# Reshaping a nanobody against a Nudix hydrolase domain

The nanobody covers a surface where a strand of the target runs beside a helical stretch, with loops at the edges and a mix of greasy and charged side chains. The target is a Nudix hydrolase domain-containing protein from Pseudomonadota. All structures and changes in binding described here come from computer prediction, and none was measured in the lab.

Target sequence: MSVDKACPVVLRRREILEILAFEHPLAGLQLVKGSVEPGEPTDVAAARELFEEAGIQGTAVRALGTWRAPATGHLWAFHECHVAQPLPETWVHHAEDDGGHEFRFFWHPLMSEPGAAWHQLFKDALGFIRLSLATPD

Starting nanobody: QVQLVESGGGLVQAGGSLRLSCAASGITDSIVFMGWYRQAPGKERELVAGITTRLGIAYYADSVKGRFTISRDNAKNTVYLQMNSLKPEDTAVYYCAALERGPVYEYYWGQGTQVTVSS

Here is the predicted structure of the unmutated complex.
């Protein structure tokens, strides 16, 4: 079974559990996600996409599951990734995707419902992440 | 196989109410989420409301909060969507969905039921 996308899930705990997200200037609020390369393990792909899209180095530490996205039919592999360095409350990373865009990173309270500013595809992905983290193996 | 059969759709005036039902068969302990999606012409399918099967935690799209209520009858494996204060923008085909945990988390879909809200 061929996985289409890898999604690195970066979590932090403050008063509540939060997930790393970003604002795409044209498409709204999203999670980091990208295509799995031919022959590439999905945990490696998740860490690679985190570096490419967010500019941070992380390590995949736990598989959260493989999910068929209802909007597209694509298979996504989700990996919780740990980042050794402290991360800011917000930052901007220049991603080369589609002629280059500035992605503005922020932390979303994991249990808060995504509002209309979220890209529809990632509303669904966030729902899956919550289910996976709440369901024992 | 999981099978989902929707009922309760129809034509209603703005401000009115409808109750959708989804009868499920073939449900296993691996089903972790059940809910309702909708798709209007020219739009992507979107989650309207859902409920987790173990703890009963409900989720609602912002556009329906306070107007729609999801509930589940565990004994009958039936999920309900009470839709109050309906608006023309609620017009869509409504699909029941169930998410099964497995090597791949997969959705099962019903055939859909049309809801049309006239102004």
């Amino acid at each position: 079974m061929s996985v289409d996308k890898a999604c690195p899930v970066v979590l932090r705990r403050r008063e509540i559990l939060e997930i790393l997200a970003f604002e795409h200037p044209l498409a709204g609020l999203q999670l980091v996600k990208g295509s799995v390369e031919p022959g590439e393990p999905t945990d490696v792909a998740a860490a690679r996409e985190l570096f490419e899209e967010a500019g941070i180095q992380g390590t995949a530490v736990r598989a959260l599951g493989t999910w068929r996205a209802p909007a597209t039919g694509h298979l996504w592999a989700f990996h919780e990734c740990h980042v050794a360095q402290p991360l800011p409350e917000t930052w901007v990373h220049h991603a080369e995707d589609d002629g280059g865009h500035e992605f503005r990173f922020f932390w979303h309270p994991l249990m808060s419902e995504p509002g209309a500013a979220w890209h529809q595809l990632f509303k669904d992905a966030l729902g899956f992440i919550r289910l996976s983290l709440a369901t024992p193996d | 196989q999981v099978q989902l059969v929707e009922s309760g759709g129809g034509l209603v005036q703005a401000g009115g109410s409808l109750r959708l039902s989804c009868a499920a068969s073939g449900i296993t302990d691996s089903i972790v989420f059940m809910g309702w999606y909708r798709q209007a012409p020219g739009k992507e399918r979107e989650l309207v409301a859902g409920i987790t099967t173990r703890l009963g935690i409900a989720y609602y799209a912002d556009s329906v909060k306070g107007r729609f209520t999801i509930s589940r009858d565990n004994a009958k494996n039936t999920v309900y969507l009470q839709m109050n204060s309906l608006k023309p923008e609620d017009t869509a085909v409504y699909y029941c969905a169930a998410l099964e945990r497995g090597p791949v988390y997969e959705y099962y879909w019903g055939q859909g039921t049309q809801v049309t809200v006239s102004s």

Residues are numbered sequentially along each chain, without an antibody numbering scheme. At the start, the binder's CDR3 loop lies along target residues T66 to P70, while CDR1 touches target L131 and CDR2 reaches target E113, R130 and A134. Each step makes one or more replacements in the best design so far and is compared with it.

## Step 1: R54Y

R54Y, in CDR2, is predicted to be beneficial and is carried forward. The arginine hydrogen-bonds to the backbone of target A134, whereas the tyrosine rests against target P136. Aromatic rings sit well on proline, which may explain the gain. Elsewhere, binder T52 picks up target L131, and binder V104 lets go of target T66.

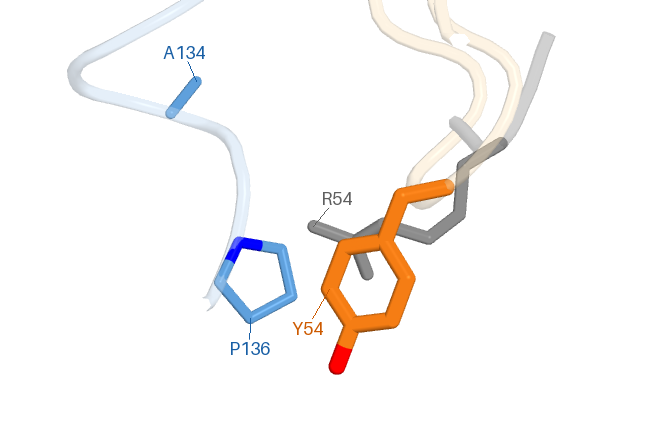
R54Y near target A134 and P136, with the old side chain in gray, the new one in orange and target residues in blue. Each close-up shows one of several predicted models, with close polar atoms joined by dashes; the discussion ignores those that don't recur across predictions.

## Step 2: Y107E

Y107E, in CDR3, is strongly disfavored by the calculation. The tyrosine hydrogen-bonds to target W67 and lies against both W67 and P70. With glutamate, the model cannot place the binder reliably. A flexible, charged side chain is probably a poor substitute for a ring on this largely nonpolar patch.

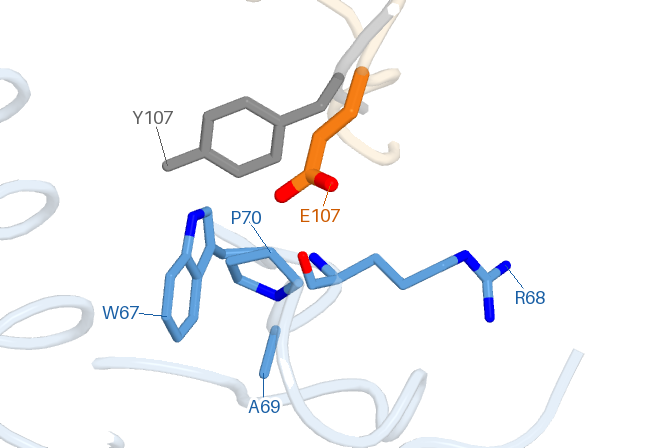
Y107E overlaid on the earlier design's pose, beside target W67, R68 and P70.

## Step 3: Y54E, R101G and Y107D

Together, Y54E in CDR2 and R101G and Y107D in CDR3 rank far lower, and no dependable complex emerges. The original side chains touch target P136, hydrogen-bond to its backbone, and cover target W67 and P70, respectively. The acid at 107 recalls step 2, but the damage cannot be assigned to any one replacement.

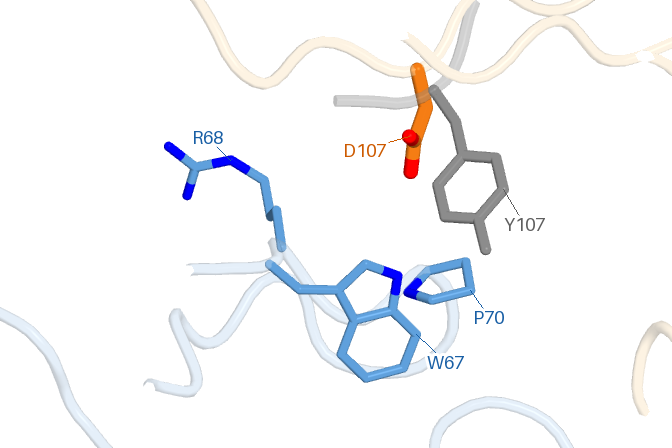
Y107D overlaid on the earlier design's pose, with target W67, R68 and P70.

## Step 4: R101G

R101G alone makes the nanobody much less likely to bind, by the model. The arginine's hydrogen bond to the backbone of target P136 is unavailable to glycine, and the binder's placement becomes uncertain. Glycine may also loosen CDR3. This replacement could by itself account for step 3, so that step says little about Y54E.

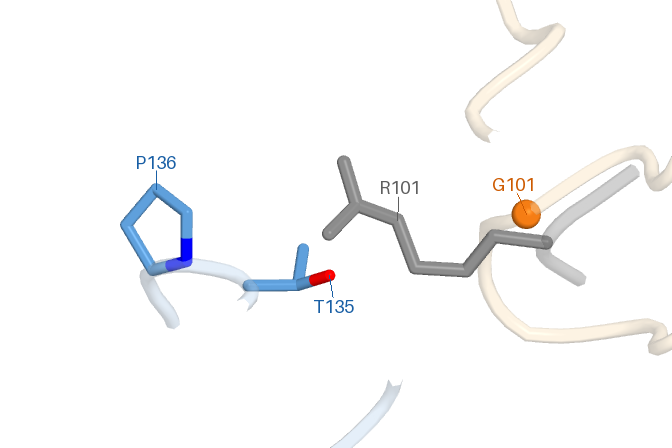
R101G overlaid on the earlier design's pose, near target T135 and P136.

## Step 5: E106Y

E106Y, in CDR3, is expected to reduce affinity sharply. The glutamate lies against target R68 and forms a salt bridge with it, while the tyrosine variant has no trustworthy pose. Although aromatic rings can stack on arginine, the negative charge seems to matter here.

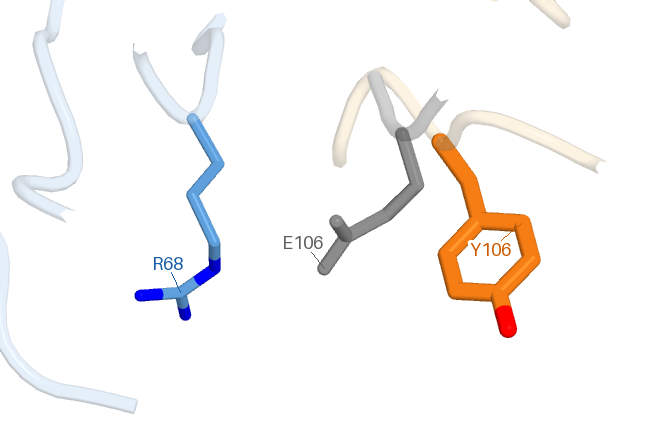
E106Y beside target R68.

## Step 6: F33W and Y59V

The pairing of F33W in CDR1 with Y59V in CDR2 ranks higher and becomes the best design so far. Curiously, both positions lose contact. The phenylalanine sits against target L131, which the tryptophan only grazes. The tyrosine spans target M111, E113 and R130, and the valine keeps just E113.

The gains are in the binder's framework: Y37 now touches and hydrogen-bonds to target D124, and the backbone of L47 bonds to target Q120. Binder R101 gives up its bond to target P136. The nanobody may be settling at a more favorable angle, though neither replacement can be credited alone.

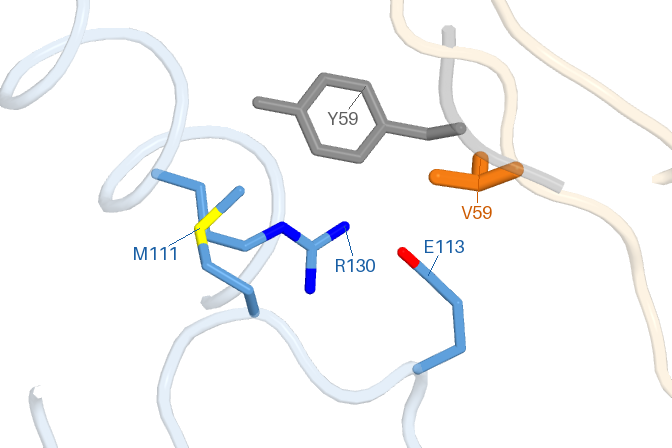
Y59V with target M111, E113 and R130.

## Step 7: W33Y and T53L

Combining W33Y in CDR1 with T53L in CDR2 is predicted to be highly deleterious. Local contacts do not explain it, since either ring at 33 only brushes target L131 and neither residue at 53 steadily touches the target. Binder R101 regains target P136, but the framework links to target D124 and Q120 disappear, which again suggests that seating matters.

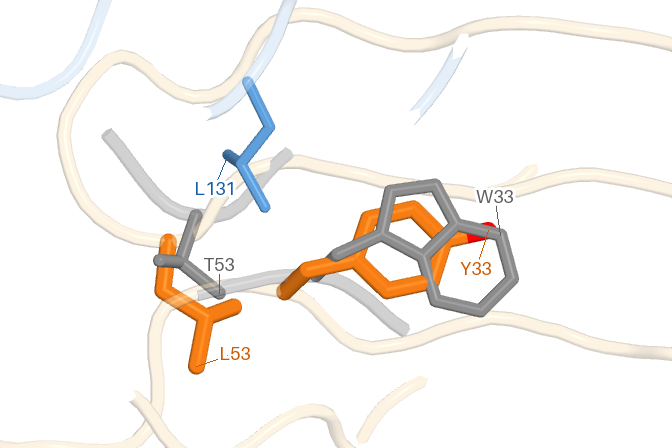
W33Y and T53L, with target L131.

## Step 8: L99M, Y105R and Y107E

The CDR3 replacements L99M, Y105R and Y107E rank far lower as a set, leaving no credible binding geometry. Binder L99 only skims target W67 and L131. Binder Y105 is more involved, pairing its backbone with target T66 and R68 and laying its ring on W67 and F128. Arginine probably suits that aromatic patch less well, but Y107E was already very damaging alone, so the other effects are hidden.

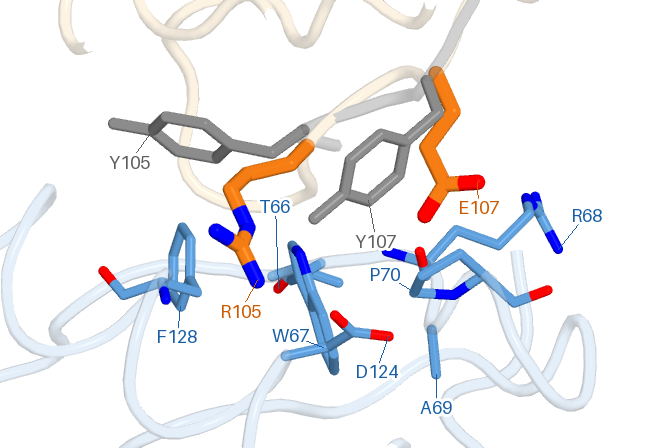
Y105R and Y107E overlaid on the earlier design's pose, with target T66 to P70, D124 and F128.

## Step 9: V32N and V59Y

The calculation strongly disfavors V32N in CDR1 together with V59Y in CDR2. Asparagine touches target L131 as valine does, but offers a polar amide to a greasy partner. The restored tyrosine keeps target E113 and regains R130, while binder L47 loses its bond to target Q120. Either replacement could be responsible.

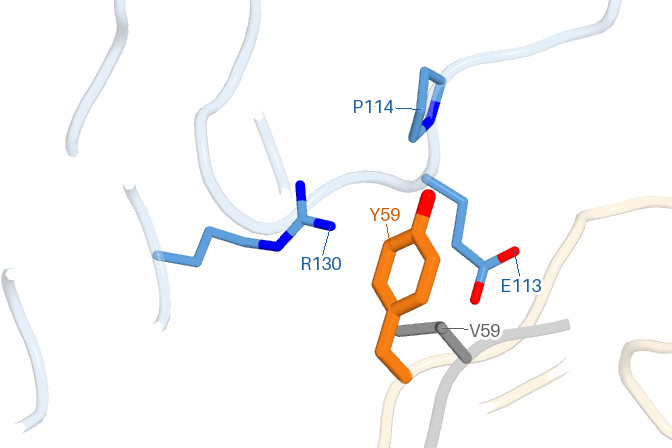
V59Y near target E113, P114 and R130.

## Step 10: V59K and Y107F

With V59K in CDR2 and Y107F in CDR3, the model finds binding much less likely. It yields no reliable complex, so new contacts cannot be read. Lysine replaces a valine touching target E113, but could also bring positive charge near target R130. Phenylalanine retains a ring at 107 yet lacks the hydroxyl for bonding to target W67. Both are plausible costs.

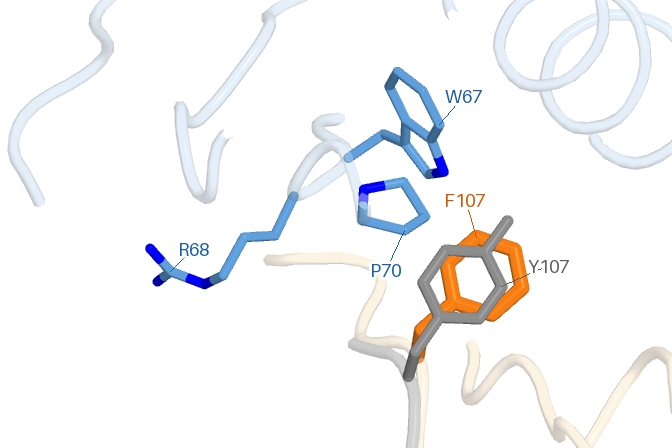
Y107F beside target W67, R68 and P70.

## Step 11: R101Y

R101Y, in CDR3, ranks far lower. By now the arginine makes only glancing contact with target T135, yet with tyrosine the model no longer settles on a pose. So light a contact does not explain the drop. Like glycine, tyrosine removes a positive charge, which may matter near the target's acidic C-terminal end.

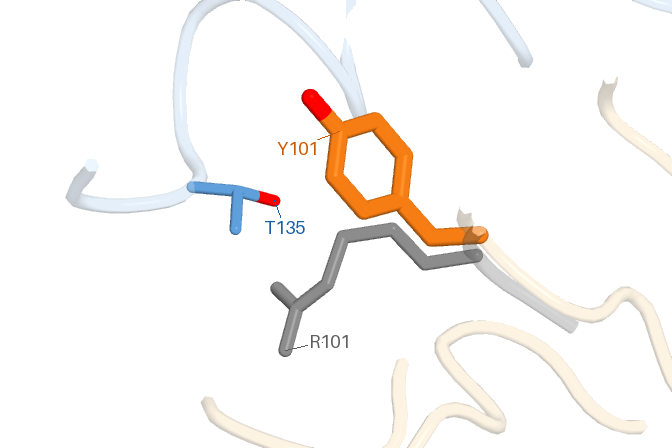
R101Y overlaid on the earlier design's pose, near target T135.

## Step 12: Y105N

A large loss of affinity is expected from Y105N, in CDR3. Asparagine preserves the backbone pairing with target T66 and R68, still touches W67 and F128, and adds a hydrogen bond to the T66 backbone. Binder R101 also closes on target T135. The likely cost is buried surface, because a small amide covers aromatic neighbors much less fully than a ring does.

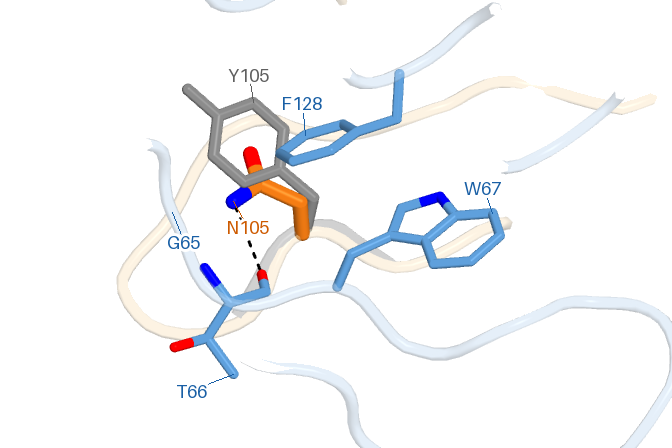
Y105N with target G65, T66, W67 and F128.

## Step 13: T52W

T52W, in CDR2, is predicted to be deleterious. Threonine hardly reaches target L131, while tryptophan presses on both G127 and L131. Binder Y37, L47 and Y54 gain packing against target P70, Q120 and L131, respectively, but the framework hydrogen bonds to target D124 and Q120 break. The bulky ring may act as a wedge that tilts the nanobody.

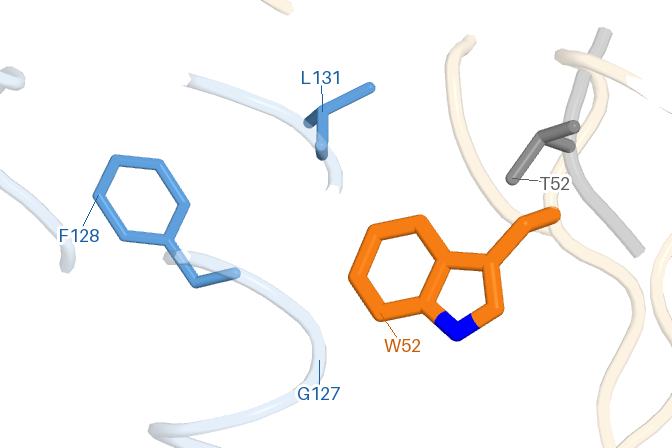
T52W beside target G127, F128 and L131.

## Step 14: V59D, Y105W and E106D

V59D in CDR2, with Y105W and E106D in CDR3, is favored by the calculation, and all three are carried forward. Like valine, D59 touches target E113. It adds a salt bridge to target R130, at the price of sitting near E113's negative charge. W105 keeps the tyrosine's backbone pairing and aromatic contacts and extends to target L131 and S132. The shorter D106 retains the salt bridge to target R68.

Binder W33 also settles onto target L131, and binder D62 bonds to the backbone of target A116. The new charge pair and the broader ring are both reasonable sources of the gain, but neither is tested alone.

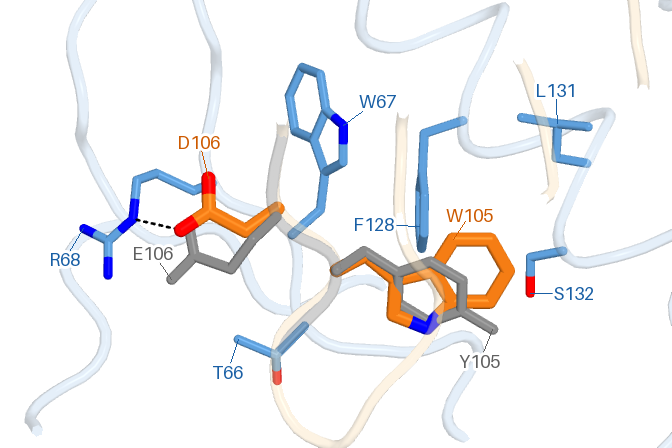
Y105W and E106D with target T66, W67, R68, F128, L131 and S132.

## Step 15: W105Y and Y107T

The CDR3 pair W105Y and Y107T ranks far lower. Tyrosine at 105 keeps the backbone pairing but no longer reaches target L131 or S132. Threonine at 107 loses target W67 and scarcely meets P70. Binder V32 gains target L131, while framework Y37, R45 and L47 lose contacts with target D124, P70 and Q120, respectively. Tyrosine served at 105 in earlier designs, so suspicion falls mainly on Y107T, without proof.

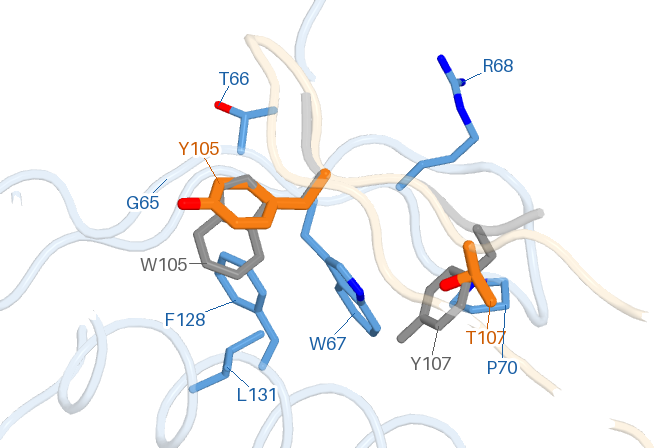
W105Y and Y107T with target T66, W67, R68, P70, F128 and L131.

## Step 16: Y107L

On its own, Y107L in CDR3 is strongly disfavored in the calculation. Leucine still touches target P70 but gives up both the packing and the hydrogen bond with W67. Binder V32 gains target L131, but Y37 leaves target D124 and R45 loses its bond to the P70 backbone. Hydrophobic character alone appears insufficient at this position.

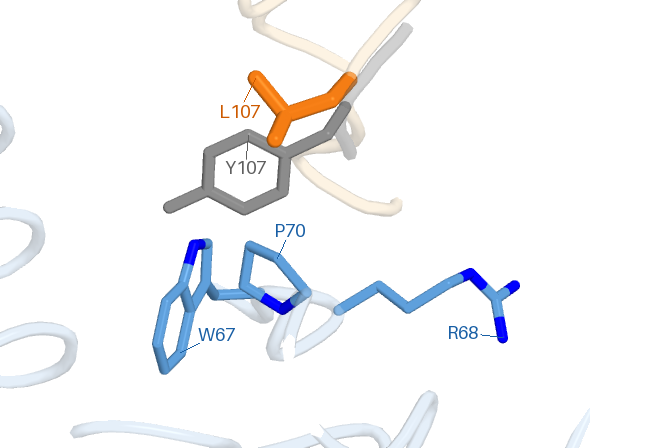
Y107L beside target W67, R68 and P70.

## Step 17: R101K and D106E

R101K and D106E, both in CDR3, are predicted to be roughly neutral together and are not kept. Lysine touches target T135 as arginine does, and adds a backbone hydrogen bond to P136 and a salt bridge to D137. Glutamate maintains the salt bridge to target R68. Lost hydrogen bonds from binder R45, Y60 and D62 to target P70, E113 and A116 may offset the gains. Both replacements conserve charge, which plausibly explains their tolerance.

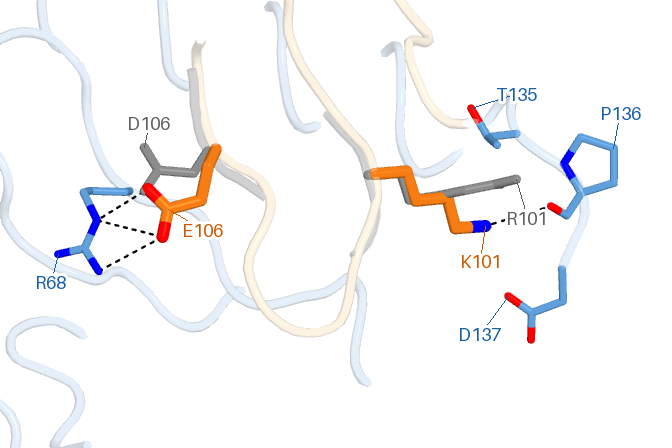
R101K and D106E with target R68, T135, P136 and D137.

## Step 18: W33Y, P103A and Y107F

W33Y in CDR1, with P103A and Y107F in CDR3, leaves the nanobody less likely to bind, by the model. Position 33 stays on target L131, and position 103 remains at the fringe of target T66. Phenylalanine at 107 keeps target P70 but loses W67. Binder Y37 moves from target D124 to P70, and R45 loses its bond to the P70 backbone. This resembles step 16 and points toward the missing hydroxyl, though the other replacements may contribute.

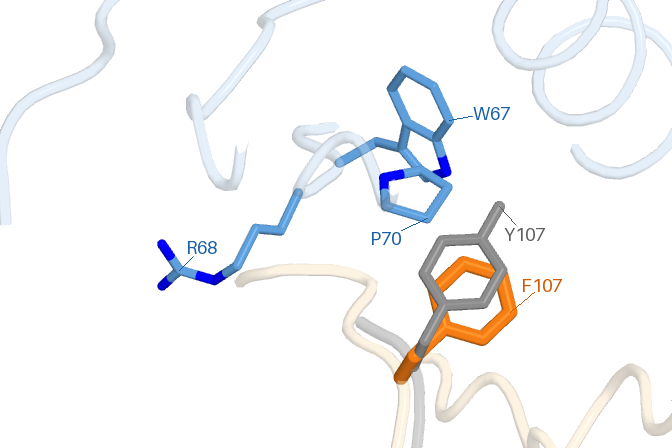
Y107F with target W67, R68 and P70.

## The resulting design

The best design overall comes from step 14 and carries F33W, R54Y, Y59D, Y105W and E106D relative to the start. It ranks far higher than the starting nanobody, and its interface is predicted with confidence.

Final nanobody: QVQLVESGGGLVQAGGSLRLSCAASGITDSIVWMGWYRQAPGKERELVAGITTYLGIADYADSVKGRFTISRDNAKNTVYLQMNSLKPEDTAVYYCAALERGPVWDYYWGQGTQVTVSS

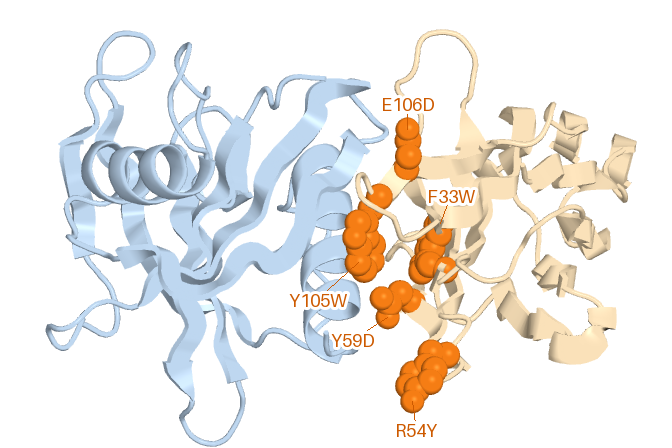
The whole final complex, with the target in pale blue, the binder in pale orange and side chains that differ from the start as orange spheres.

## What this target wants from a binder

The predictions favor a CDR3 that pairs its backbone with target T66 and R68 and places aromatic rings on the neighboring surface. Binder position 107 does best as tyrosine, covering target W67 and P70 and hydrogen-bonding to W67. Position 105 suits a large ring over target W67 and F128, with tryptophan also reaching L131 and S132. Position 106 calls for aspartate or glutamate facing target R68, and position 101 for arginine or lysine near the target's C-terminal end.

Around this core, tyrosine is preferred to arginine at binder 54. Tryptophan at 33, on target L131, and aspartate at 59, by target R130, belong to favored combinations, though their individual worth is unresolved. Framework hydrogen bonds from binder Y37 to target D124 and from L47 to Q120 accompany the higher-ranking designs.

The calculations argue against replacing Y107, putting a small polar residue at 105, removing the charge at 101 or 106, and adding tryptophan's bulk at 52. Extra local contacts are no guarantee of better predicted binding, especially when they come at the expense of the framework's hold on the target.